Q: The target is a PARP-type domain-containing protein from Bacteria candidate phyla, possibly a single domain of it: MDEHTLREKARSVLHNGKLPNRRPDRTWGGPGVGAACAICDLPVARDQMEFEIQFVRDGDSPGLDKYHVHIRCFAAWELERKRDEH

The starting binder is a nanobody: QVQLQESGGGLVQAGGSLRLSCTTSGFISDNSIDSWFRQAPGEEREFVGAIPRRNGIADYADSVKGRFTISRDNAKNTFYLQMNSLKTEDTAVYYCAAYVYDPYTLTLITLYWGQGTQVTVSS

Where do they meet?

A: Every structure and outcome here is computed, and none is measured. Numbering runs sequentially along each chain, without an antibody scheme. The target's site spans strands carrying T27, M49 and F51, a helix carrying R72, F74 and A75, and their surroundings. Binder I33 and Y99 rest on target F51, framework residues F37 and F47 lie against the helix, and binder E44 forms salt bridges with target R7 and R83.

Q: What does D59->I, in the binder's CDR2, do?

A: It is predicted to weaken binding greatly. Binder D59 only grazes target R72, and the variant cannot be placed reliably on the target. That faint contact does not explain so large a loss.

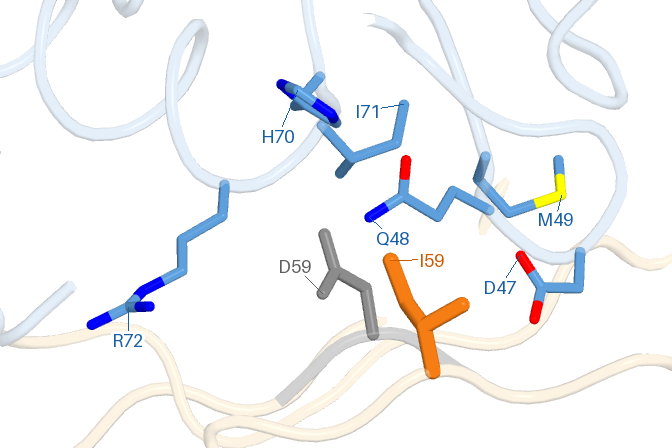
Binder swap D59->I, with the old side chain gray, the new one orange, and target residues including Q48, M49 and R72 blue. Each close-up shows one of several predicted models, with close polar atoms joined by dashes; the discussion ignores those that don't recur across predictions.

Q: What about Y101->Q, in CDR3?

A: It ranks about the same, so the starting design remains the current lead. Binder Y101 brushes target T27, W28, G29 and F51, while glutamine brushes just T27 and W28. Binder T107 gains a backbone hydrogen bond with target T27. The ring seems to contribute little in this design.

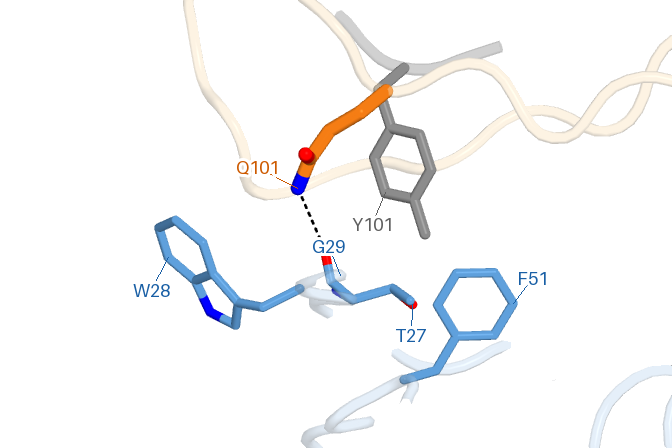
Binder swap Y101->Q beside target T27, W28, G29 and F51.

Q: How does D59->K fare?

A: The calculation strongly disfavors it, and no dependable binding arrangement emerges. Lysine reverses the charge near target R72, so repulsion is possible. But neutral isoleucine also fares badly, which suggests that losing aspartate is the shared problem.

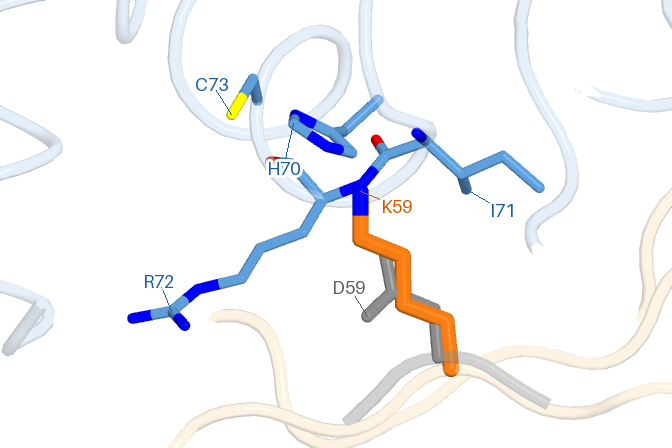
Binder swap D59->K, laid onto the earlier design's pose, with target H70, I71, R72 and C73.

Q: And Y99->K, in CDR3?

A: Predicted binding is far weaker. Binder Y99 sits against target F51 and F74, whereas the lysine variant has no trustworthy placement. A flexible, charged side chain is probably a poor substitute for a ring on this aromatic patch.

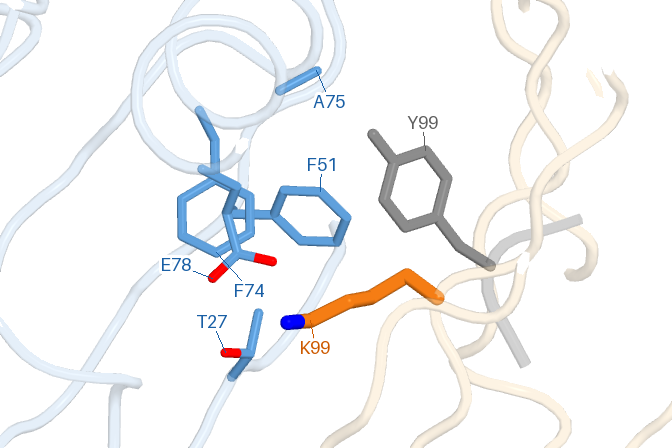
Binder swap Y99->K with target residues including F51, F74 and E78.

Q: What happens with Y101->H?

A: Predicted binding is essentially unchanged, and the swap is not kept. Like glutamine, histidine stays in light contact with target T27 and W28 and no longer reaches G29 or F51. This position appears to tolerate smaller polar residues.

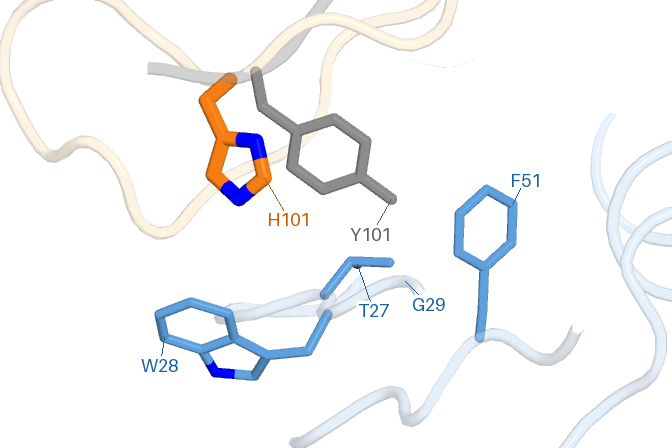
Binder swap Y101->H near target T27, W28, G29 and F51.

Q: How does Y99->I compare with the current lead?

A: It ranks worse. Tyrosine's contacts with target F51 and F74 give way to an uncertain placement. Isoleucine is hydrophobic but short and branched, so a greasy side chain alone is apparently not enough.

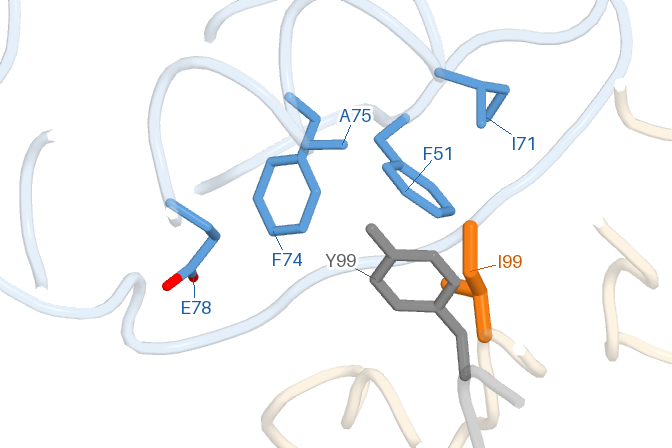
Binder swap Y99->I with target F51, I71, F74, A75 and E78.

Q: What does Y99->F do?

A: It is strongly favored by the calculation, and this variant becomes the current lead. Phenylalanine keeps the contacts with target F51 and F74 and adds I71. Removing the hydroxyl plausibly lets the ring settle among these nonpolar residues without burying a polar group.

The surroundings shift too. Binder I33 now meets target M49, binder E44 lies against target R7, and binder Y101 hydrogen bonds to the target's T27 backbone. In exchange, binder F37 leaves target L79, and binder R45 and D62 lose their hydrogen bonds to target R7 and M1, respectively.

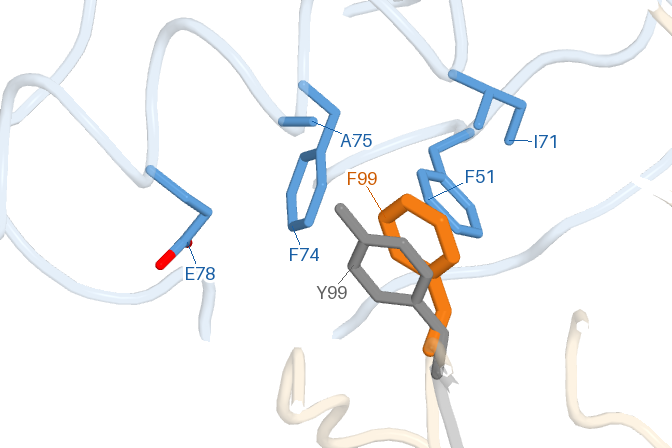
Binder swap Y99->F with target F51, I71, F74, A75 and E78.

Q: What about I109->P, in CDR3?

A: The variant is much less likely to bind, by the model. Binder I109 touches target T27, F51 and F74, and its backbone hydrogen bonds to target R23. Proline retains only T27. Binder Y101 and T107 also lose their hydrogen bonds to target T27, although binder Y101 and P103 gain contacts with target F51 and W28. Proline restricts the backbone and lacks an amide hydrogen, so it may distort the loop.

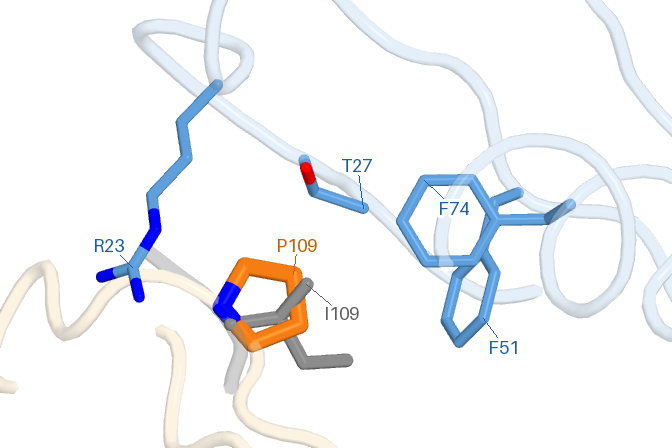
Binder swap I109->P beside target R23, T27, F51 and F74.

Q: And T110->D, at the neighboring position?

A: It ranks far worse. Binder T110 hydrogen bonds to target R23, while aspartate instead forms a salt bridge with target K82. Binder Y101 and T107 again lose their hydrogen bonds to target T27. The new charge pair may draw CDR3 away from that strand, at a cost that contacts gained elsewhere do not repay.

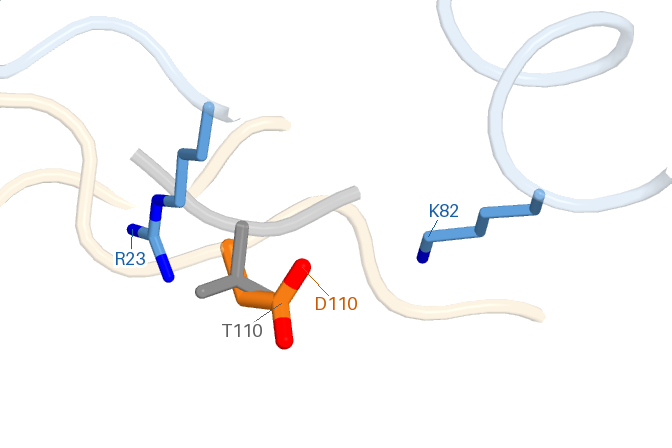
Binder swap T110->D with target R23 and K82.

Q: How does L108->T, also in CDR3, fare?

A: It is predicted to strengthen binding, and it joins Y99->F in the current lead. Binder L108 leans on target D25, whereas threonine leans on target R23. A small polar side chain may suit this charged edge better than leucine does, though no new hydrogen bond appears.

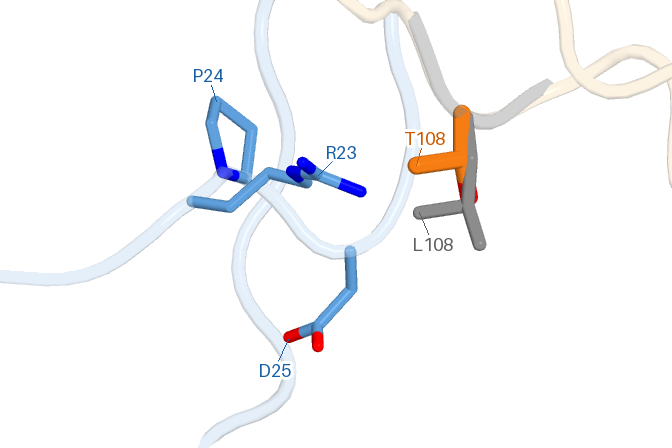
Binder swap L108->T near target R23, P24 and D25.

Q: What happens with I33->N, in CDR1?

A: Predicted binding is much weaker. Binder I33 nestles against target M49 and F51, while asparagine only skims target F51 and I71. Binder D59 also loses its contact with target Q48 and its hydrogen bond to the M49 backbone. A polar amide probably covers this hydrophobic surface poorly, unsettling CDR2 as well.

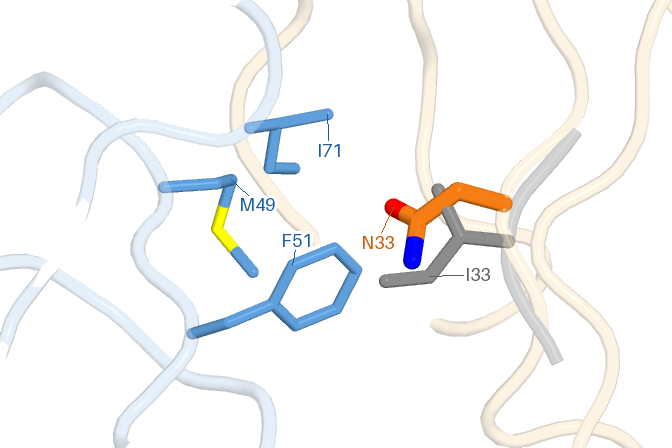
Binder swap I33->N beside target M49, F51 and I71.

Q: What does D59->W do?

A: The calculation heavily disfavors it. In the current lead, binder D59 lies against target Q48 and M49 and hydrogen bonds to the M49 backbone. Tryptophan still touches M49 but loses the rest, and binder I57 parts from target P31 and D47. Like isoleucine and lysine, it has no side-chain oxygen to accept a hydrogen bond, and its bulk may also displace CDR2.

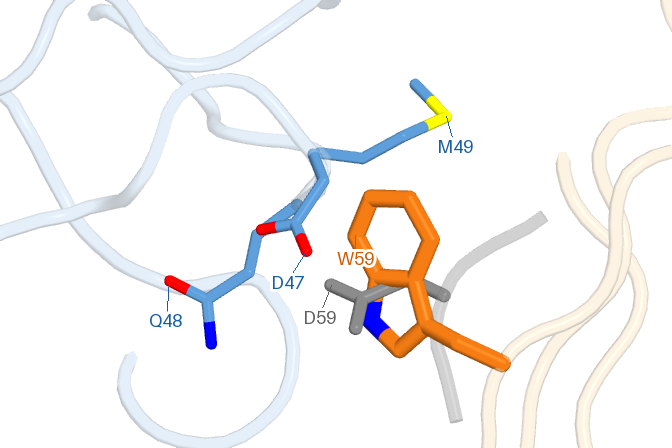
Binder swap D59->W with target D47, Q48 and M49.

Q: And F99->L?

A: That variant ranks far worse. Leucine keeps phenylalanine's contacts with target F51 and F74 but misses I71. In CDR2, binder I57 loses target P31 and D47, and binder D59 loses target Q48. The broad, flat ring may help seat the whole nanobody.

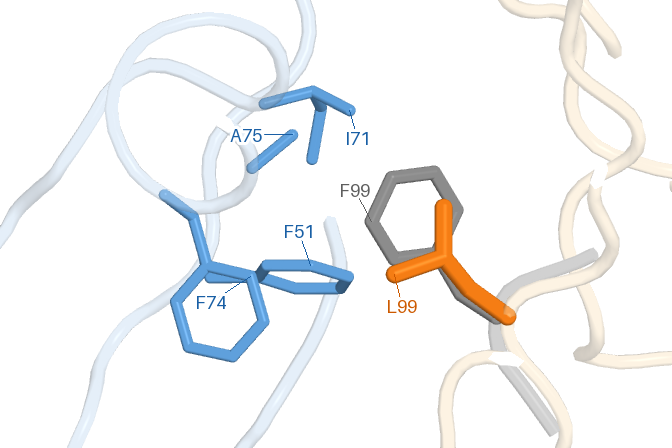
Binder swap F99->L among target F51, I71, F74 and A75.

Q: What about I109->E?

A: It is predicted to weaken binding. Glutamate gives up isoleucine's contacts with target T27, F51 and F74 for a salt bridge with target K82. Binder I57 also leaves target P31 and D47. Despite some added contacts along the target's helix, the charge pair seems a poor trade for covering the aromatic patch.

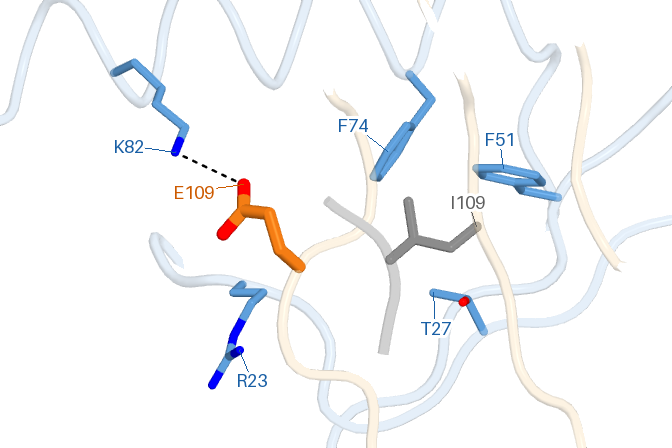
Binder swap I109->E with target R23, T27, F51, F74 and K82.

Q: How does I109->P fare now that the current lead carries T108?

A: Predicted binding is again far weaker. This time proline preserves isoleucine's contacts with target T27, F51 and F74, so those do not explain the result. Farther away, binder I33 loses target M49, and binder D59 loses its hydrogen bond to that residue's backbone. Both proline variants fit the idea that altering this part of the backbone disturbs other parts of the interface.

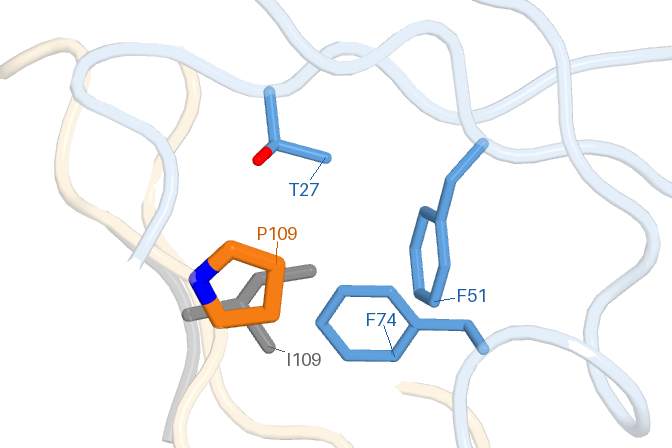
Binder swap I109->P beside target T27, F51 and F74.

Q: What happens with F99->M?

A: By the model, this variant is much less likely to bind. Methionine keeps target I71 but loses F51 and F74. Binder D59 loses its hydrogen bond to target M49, and a new salt bridge between binder E44 and target R11 does not compensate. A flexible chain apparently cannot reproduce the ring's fit.

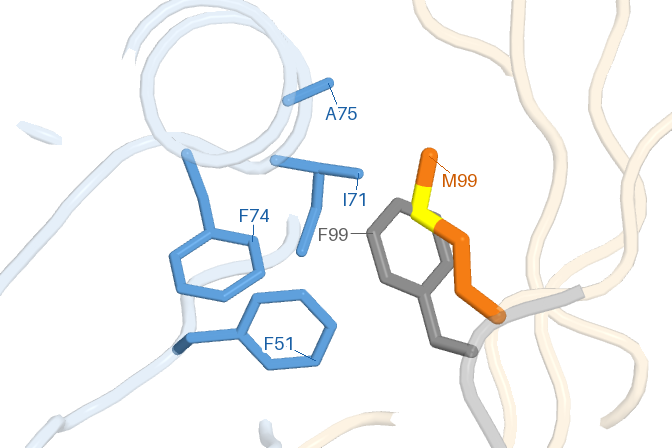
Binder swap F99->M among target F51, I71, F74 and A75.

Q: Which design ranks best overall?

A: The one carrying Y99->F and L108->T. It ranks far better than the start, with moderate confidence in its predicted interface. Its sequence is: QVQLQESGGGLVQAGGSLRLSCTTSGFISDNSIDSWFRQAPGEEREFVGAIPRRNGIADYADSVKGRFTISRDNAKNTFYLQMNSLKTEDTAVYYCAAFVYDPYTLTTITLYWGQGTQVTVSS

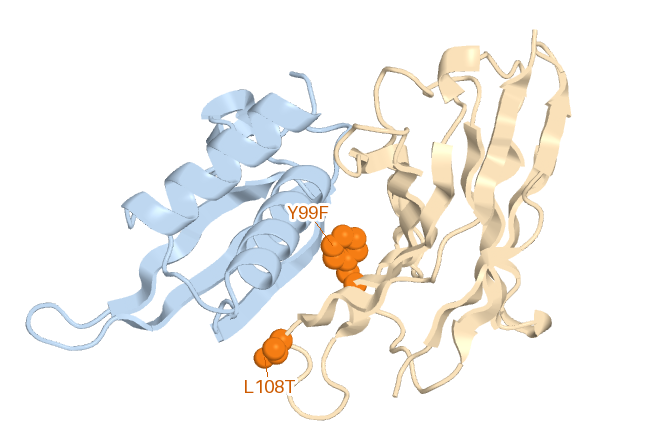
The whole final complex, with the target pale blue, the binder pale orange, and the changed binder side chains F99 and T108 as orange spheres.

Q: What does this target want from a binder?

A: The predictions favor close nonpolar cover of target M49, F51, I71 and F74, supplied by binder I33, F99 and I109. At binder position 99, phenylalanine is preferred over tyrosine and over every nonaromatic residue tried.

Around that core, they favor small polar binder residues: D59 bonding to the target's M49 backbone, and T108 and T110 near target R23. Binder Y101 and T107 hydrogen bond to the target's backbone at T27, although position 101 accepts glutamine or histidine in the starting design.

The predictions argue against a polar residue like asparagine at binder position 33, replacing D59, proline at 109, and charge at 99, 109 or 110. Acids at 109 or 110 find a salt bridge with target K82 and still rank worse, so a new contact has to be weighed against those it displaces.